# Side-chain changes at the interface of a nanobody with an MmcQ/YjbR family protein

The starting design is a 124-residue nanobody modelled against a largely helical face of an MmcQ/YjbR family DNA-binding protein from an Acidimicrobiia bacterium.

Target sequence: MTIESRRQRLIELAESLPEVTVEPGGDDNDHLGLSVRDRRFGWYLEDHHDDGVIALTCKAPPGVNTELADADPDRFFIPSYTGPRGWIGVRLDLNEVDWDHIDHLLEDAYRLTAPKSLVTQMEDNRPLP

Starting nanobody: QVQLVESGGGLVQAGGSLRLSCAASERTKPSLYMGWFRQAPGKEREFVAAISWTGGLIDYADSVKGRFTISRDNNKNTISLQMNSLKPEDTAVYYCAATYFFLGAGLEDRVVHWGQGTQVTVSS

Predicted complex (target, then binder):
């Protein structure tokens, strides 16, 4: 899976959420900021200097960042700057990426950030089991 | 395909105890929360308990707090529910479940794997 295909997959998941904007950022515009109504809830990170390290960092519910990093430290990490605020990091450059889980992480980050009306809109678009 | 199989259901007198187990057919992902839902006759399915991979996050429905204890054994790919001080209103089919979400553990529409269910009947 190429860097561009992982970036595109992440963009598609983020843009499926109501009113999410995805904007270039960071040095050399190699990061993508994920926002809703001007509030940042995640970052897609590429480090082209370190041979393709790719990650998502995003808001998580209380205790989830610590739980995931303890459960699978090869895949999950505590971001240095945002980690104290409850953000989780997940590697996207591993051979296996659980894109279903990535989608759910983005939904939780969105739910923690977006106005309640947009959260309701997102939840109404979901098929029930 | 992950299959979840419950066991340990049965008939018990009020005030008694019962231990449910749920076995997964293969190792589940560390990102999945495991838990229990139940459905009494004529009622909606309701959340009972959930546990994270490490056990660092545990939640219970208010109706079972202090009486039920969830546990997880990742080496055996199982979770268990110890049910003490059982009441007739605990009578239900109990379902094992796996989910990516922990927010408001009653989000049954976000469950990715369901078990077939096991009957618990509490007689007075």
């Amino acid at each position: 899976m190429t860097i561009e295909s992982r970036r595109q997959r992440l963009i598609e998941l983020a843009e499926s959420l109501p009113e999410v904007t995805v904007e270039p950022g960071g040095d050399d515009n190699d990061h993508l900021g994920l926002s809703v109504r001007d509030r940042r809830f995640g970052w897609y990170l590429e480090d082209h200097h370190d041979d393709g390290v790719i990650a998502l960092t995003c808001k998580a519910p209380p205790g989830v960042n610590t739980e995931l990093a303890d459960a699978d430290p090869d895949r999950f990490f505590i971001p240095s700057y945002t980690g104290p605020r409850g953000w989780i990091g997940v590697r996207l450059d591993l051979n296996e990426v659980d894109w279903d889980h990535i989608d759910h992480l983005l939904e939780d980050a969105y739910r923690l950030t977006a106005p309640k009306s947009l959260v309701t809109q997102m939840e109404d678009n979901r098929p029930l089991p | 395909q992950v299959q979840l199989v419950e066991s340990g259901g049965g008939l018990v007198q009020a005030g008694g105890s019962l231990r449910l187990s749920c076995a997964a057919s293969e190792r589940t992902k560390p990102s999945l929360y495991m838990g229990w839902f139940r459905q009494a006759p004529g009622k909606e399915r309701e959340f009972v308990a959930a546990i994270s991979w490490t056990g660092g996050l545990i939640d219970y429905a208010d109706s079972v707090k202090g009486r039920f204890t969830i546990s997880r054994d990742n080496n055996k790919n199982t979770i268990s529910l110890q049910m003490n001080s059982l009441k007739p209103e605990d009578t239900a089919v109990y379902y094992c479940a796996a989910t990516y979400f922990f927010l408001g553990a009653g989000l049954e529409d976000r469950v990715v794997h369901w078990g077939q269910g096991t009957q618990v009947t509490v007689s007075s």

Residues are numbered sequentially along each chain, not by an antibody scheme. The binder's CDR2 gathers around target E67, offering it side-chain and backbone hydrogen bonds. In CDR1, K29 forms a salt bridge with target D98. In CDR3, Y100 lies against target D98, D100, H101 and H104, while L103 reaches target P61. All structures and outcomes here are computed, and none has been measured in a laboratory. Each variant is compared with the reference, the best design up to that point.

1. The form carrying G56R, F102G and L107S is predicted to perform better against the target than the starting design. Where G56 offered target E67 a backbone hydrogen bond, R56 forms salt bridges with target E67 and D70 and bonds to the backbone of T66. Binder positions 102 and 107 acquire only glancing contacts. A positive charge beside two carboxylates plausibly helps, although no change is isolated. This variant becomes the reference.

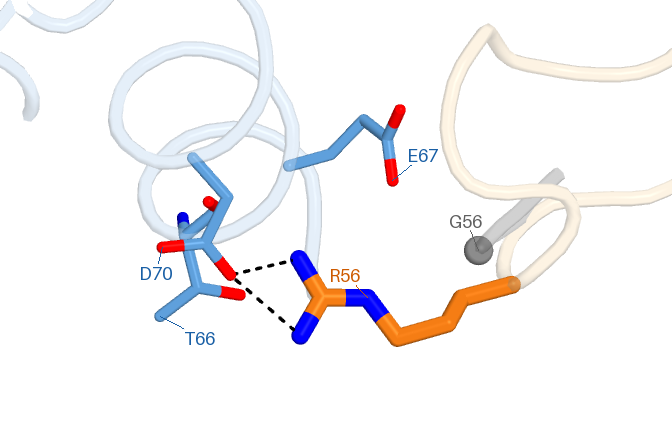
G56R is shown with the old residue in gray, the new in orange, and target T66, E67 and D70 in blue. Each close-up shows one of several predicted models, with close polar atoms joined by dashes; some don't hold up in repeat predictions, and the text doesn't count them.

2. As a variant of the reference, Y33L with R56G and L103F is a far weaker predicted binder. No reliable bound arrangement emerges. Glycine cannot make the salt bridges of R56, and phenylalanine may fit poorly where L103 lay among target P61, D108, R111 and L112. Binder Y33 had only grazed target V64.

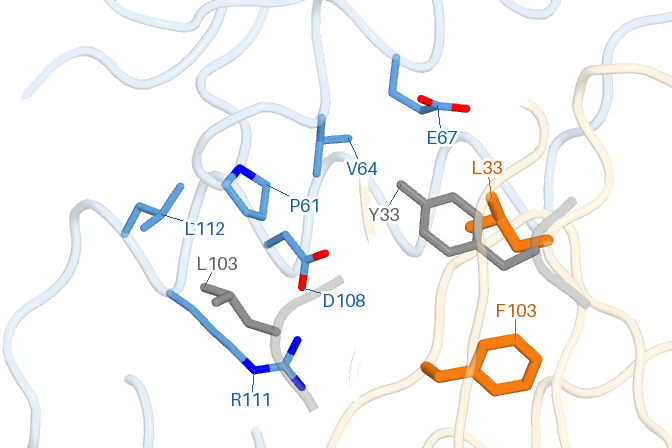
L103F and Y33L are overlaid on the earlier pose, with target P61, V64, E67, D108, R111 and L112.

3. Applied to the reference, R56H and R110Y are expected to disfavor binding. The shorter, mostly neutral H56 scarcely reaches target E67 and D70. Binder Y110 hydrogen-bonds to target D108 and R111 but gives up the arginine's salt bridge with D108. Lost charge pairing at either site could account for the decline.

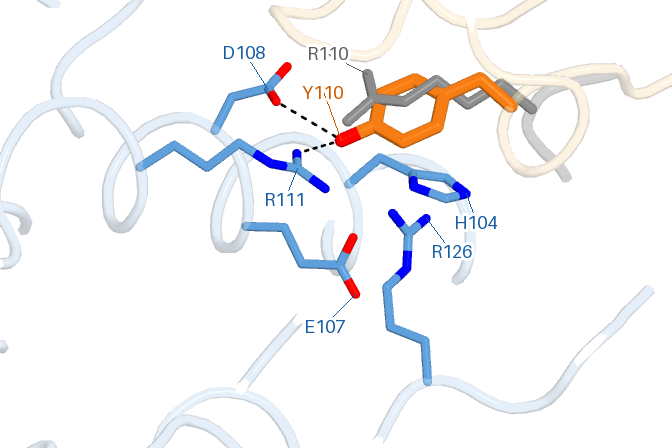
R110Y is shown with target H104, E107, D108, R111 and R126.

4. If the binder undergoes S31T and G102F, its complex is predicted to form far less readily. S31 rested on target F76, and T31 adds packing on target L68 and H101 and hydrogen bonds to R75 and H101. Binder F102 meets target P61 and D108, while Y100 loses its packing on target D98. These mostly richer contacts do not explain so large a drop.

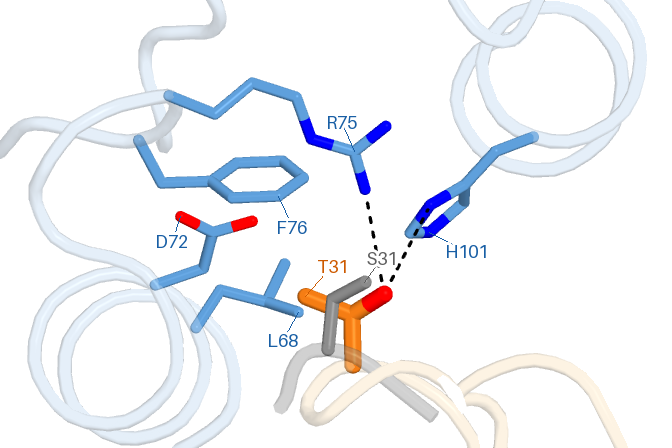
S31T is shown with target L68, D72, R75, F76 and H101.

5. Once S52N, G102P and D109A are introduced, the nanobody becomes a much weaker binder in the model. Its placement is uncertain, so only the old contacts are informative. Binder S52 hydrogen-bonded to target E67, and binder D109 paired with target R126. Asparagine may disturb the former site, and proline may forbid a CDR3 conformation that glycine allows.

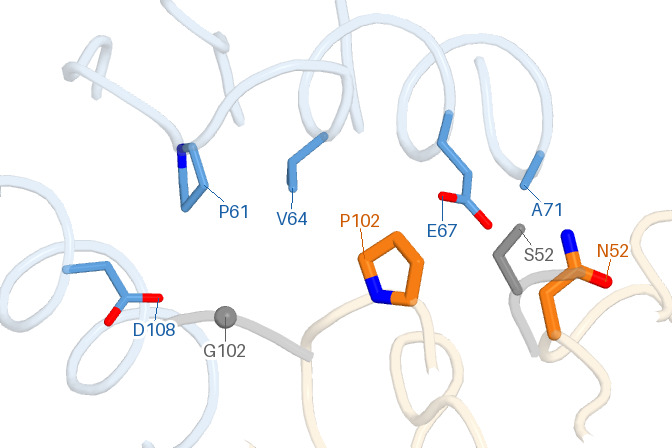
S52N and G102P are shown with target P61, V64, E67, A71 and D108.

6. Against the target, the Y100L and G102F form is computed to perform far worse than the reference. It has no dependable pose. Leucine lacks the ring and hydroxyl of Y100, which packed along target D100, H101 and H104 and hydrogen-bonded to D98. F102 again accompanies a large loss, so either change may be responsible.

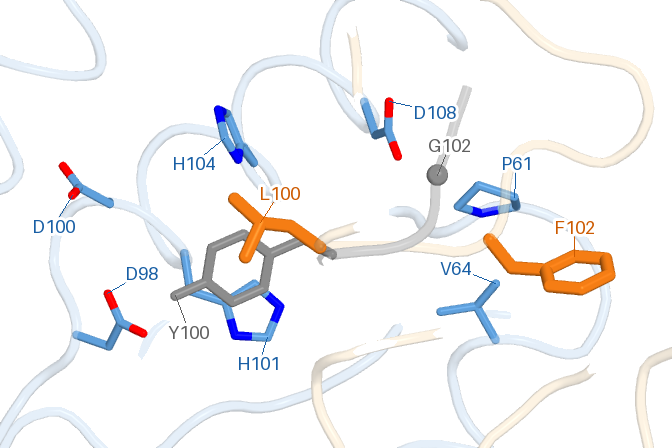
Y100L and G102F are shown with target P61, V64, D98, D100, H101, H104 and D108.

7. The variant with S52H and L57V is predicted to be a far weaker binder than the reference. It cannot be placed with confidence. Both original residues lay against target E67, with L57 also covering target V64. Histidine may crowd a site suited to serine, and the shorter valine may fail to reach the helix.

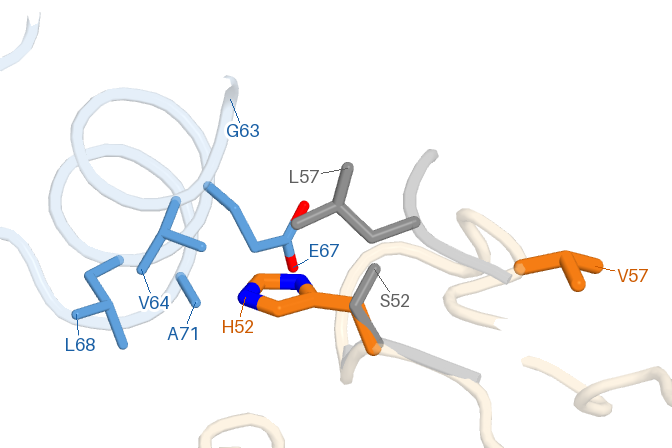
S52H and L57V are overlaid on the earlier pose, with target G63, V64, E67, L68 and A71.

8. Applied together, G106V and D109S favor binding in the model. Binder position 106 makes no lasting contact before or after. S109 gives up the salt bridge with target R126 and merely brushes target H104 and P129, while binder Y100 loses some packing. The contacts leave the gain unexplained. Both changes enter the reference.

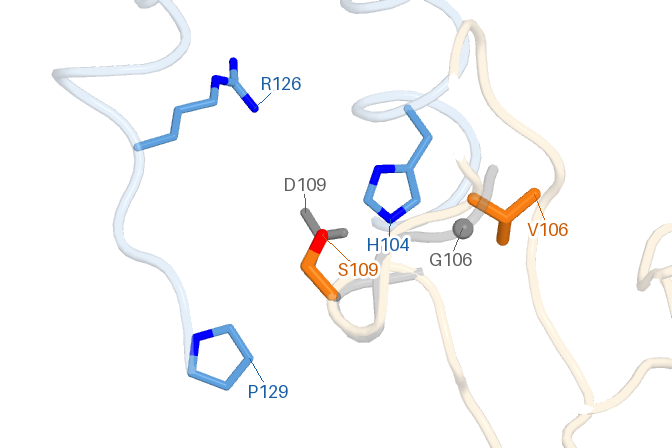
D109S and G106V are shown with target H104, R126 and P129.

9. If the binder undergoes Y33F and F101P, its complex is expected to form more readily. Binder position 33 remains marginal. P101 trades the phenylalanine's packing on target V64 for light contact with target V64, L68, H101 and D108, and binder Y100 settles back onto target D98 and D100. Proline may hold CDR3 in a useful shape, though its effect cannot be separated from that of Y33F. Both are carried forward.

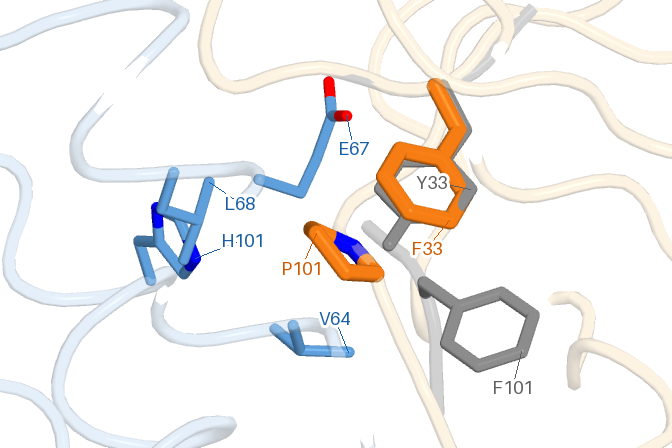
F101P and Y33F are shown with target V64, E67, L68 and H101.

10. Once R56A and R110P are introduced, predicted binding becomes weaker. A56 forfeits the salt bridges with target E67 and D70. P110 still lies on target H104 but cannot pair with target E107 and D108. Added packing by binder T54 and P101 apparently fails to offset the loss of charge at these acidic patches.

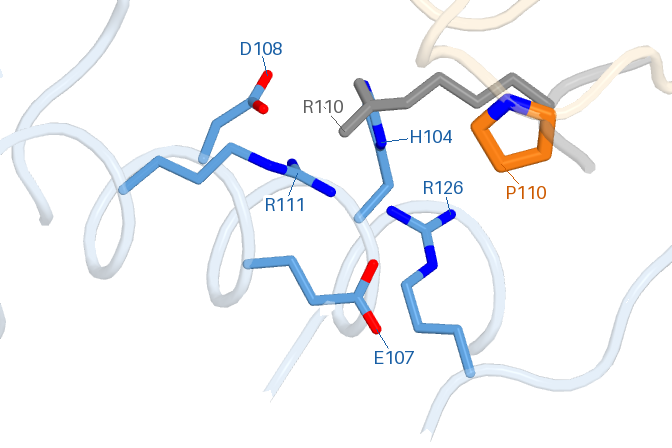
R110P is shown with target H104, E107, D108, R111 and R126.

11. The Y100H and L103M form is predicted to perform on a par with the reference. Binder H100 keeps the hydrogen bond to target D98 and most of the tyrosine's packing, and adds a bond to target H104. M103 retains the leucine's neighbors and also meets target D108. Although binder K29 loses its salt bridge, a polar ring and a flexible hydrophobic chain seem adequate substitutes. The reference is unchanged.

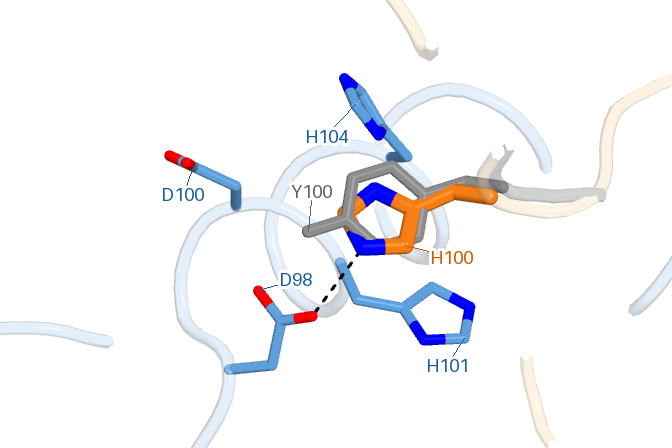
Y100H is shown with target D98, D100, H101 and H104.

12. As a variant of the reference, L103A with R110K is modelled as an about equally effective binder. A103 withdraws from target R111 and L112 and only skims P61 and P62. K110 keeps the salt bridge with target D108, losing both the bridge with target E107 and the nearby like charge of R111. New contacts from binder P101 and S109 may compensate, or the leucine's packing may matter little. Neither change is kept.

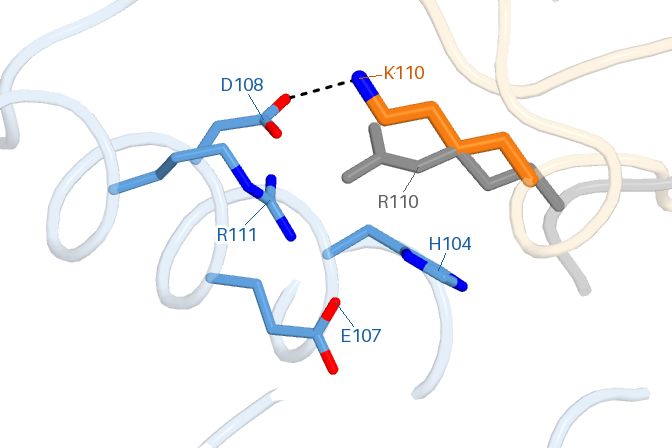
R110K is shown with target H104, E107, D108 and R111.

13. Applied to the reference, P30G and Y100W are predicted to disfavor binding strongly. G30 loses most of the proline's contact with target A71. W100 still lies along target D100, H101 and H104 but has no hydrogen bond to D98, and binder L103 and R110 also shed contacts. The larger ring may displace CDR3, while glycine may loosen CDR1.

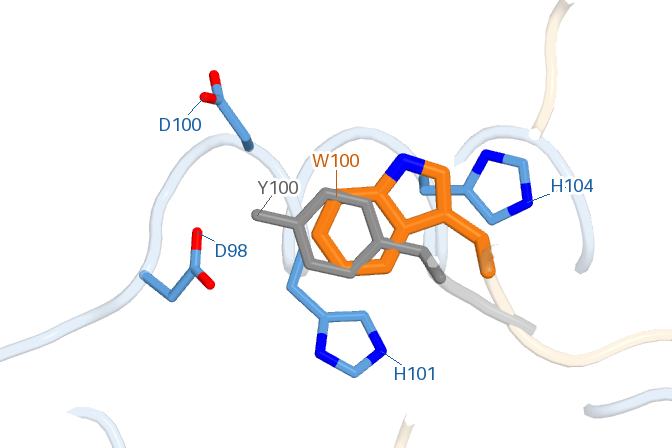
Y100W is shown with target D98, D100, H101 and H104.

14. If the binder undergoes P30G and L103P, the modelled complex forms less readily. G30 again hardly meets target A71. P103 keeps target P61 but loses R111 and L112, and binder R110 parts from target E107. Since alanine was tolerated at binder position 103, altered backbone freedom at either changed site seems a likelier cause than lost bulk at 103.

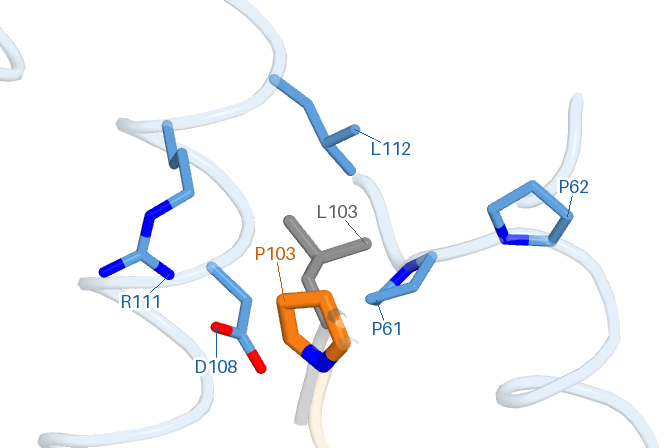
L103P is shown with target P61, P62, D108, R111 and L112.

15. Once T54N, R56K and R110K are introduced, the nanobody is expected to become a weaker binder. N54 preserves the threonine's hydrogen bonds to target E67, and K110, tolerated earlier, again keeps target D108 while losing E107. K56, despite its charge, forms neither of the arginine's salt bridges. This suggests that the reach and forked tip of arginine matter at that position.

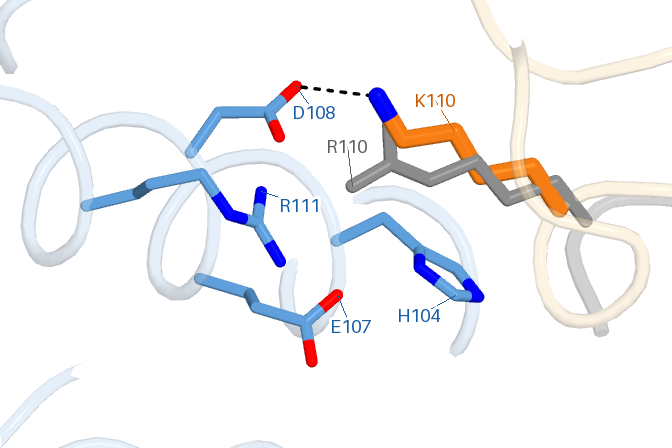
R110K is shown beside target H104, E107, D108 and R111.

The best design overall is variant 9, which is predicted to bind far better than the start. It carries Y33F, G56R, F101P, F102G, G106V, L107S and D109S.

Final nanobody: QVQLVESGGGLVQAGGSLRLSCAASERTKPSLFMGWFRQAPGKEREFVAAISWTGRLIDYADSVKGRFTISRDNNKNTISLQMNSLKPEDTAVYYCAATYPGLGAVSESRVVHWGQGTQVTVSS

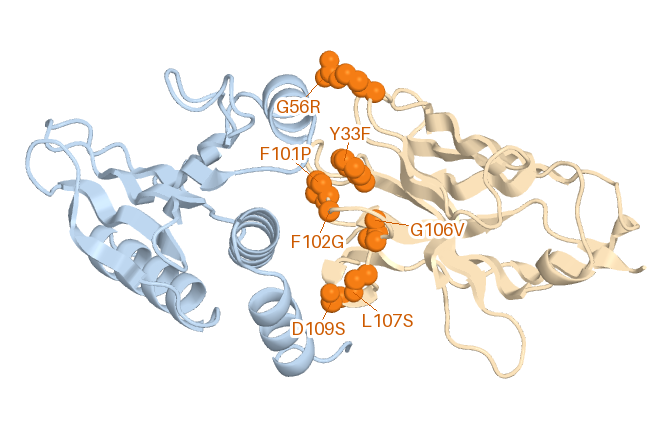
The final complex is shown with the target in pale blue, the binder in pale orange, and side chains that differ from the start as orange spheres.

The predictions favor a binder that complements this target's acidic patches. Binder S52, W53, T54 and L57 surround target E67, and arginine at 56 spans target E67 and D70. Arginine or lysine at binder position 110 pairs with target D108. Position 100 is best served by a ring that lies along target H101 and H104 while hydrogen-bonding to D98, as tyrosine and histidine do. The favored CDR3 continues with P101 and G102, then accepts leucine, methionine or alanine at 103.

The predictions disfavor variants that replace binder P30, R56 or G102, enlarge S52, remove the charge at 110, put leucine or tryptophan at 100, or put phenylalanine or proline at 103. Because every variant combines changes, each preference remains an inference, and added contact alone is a poor guide to predicted binding.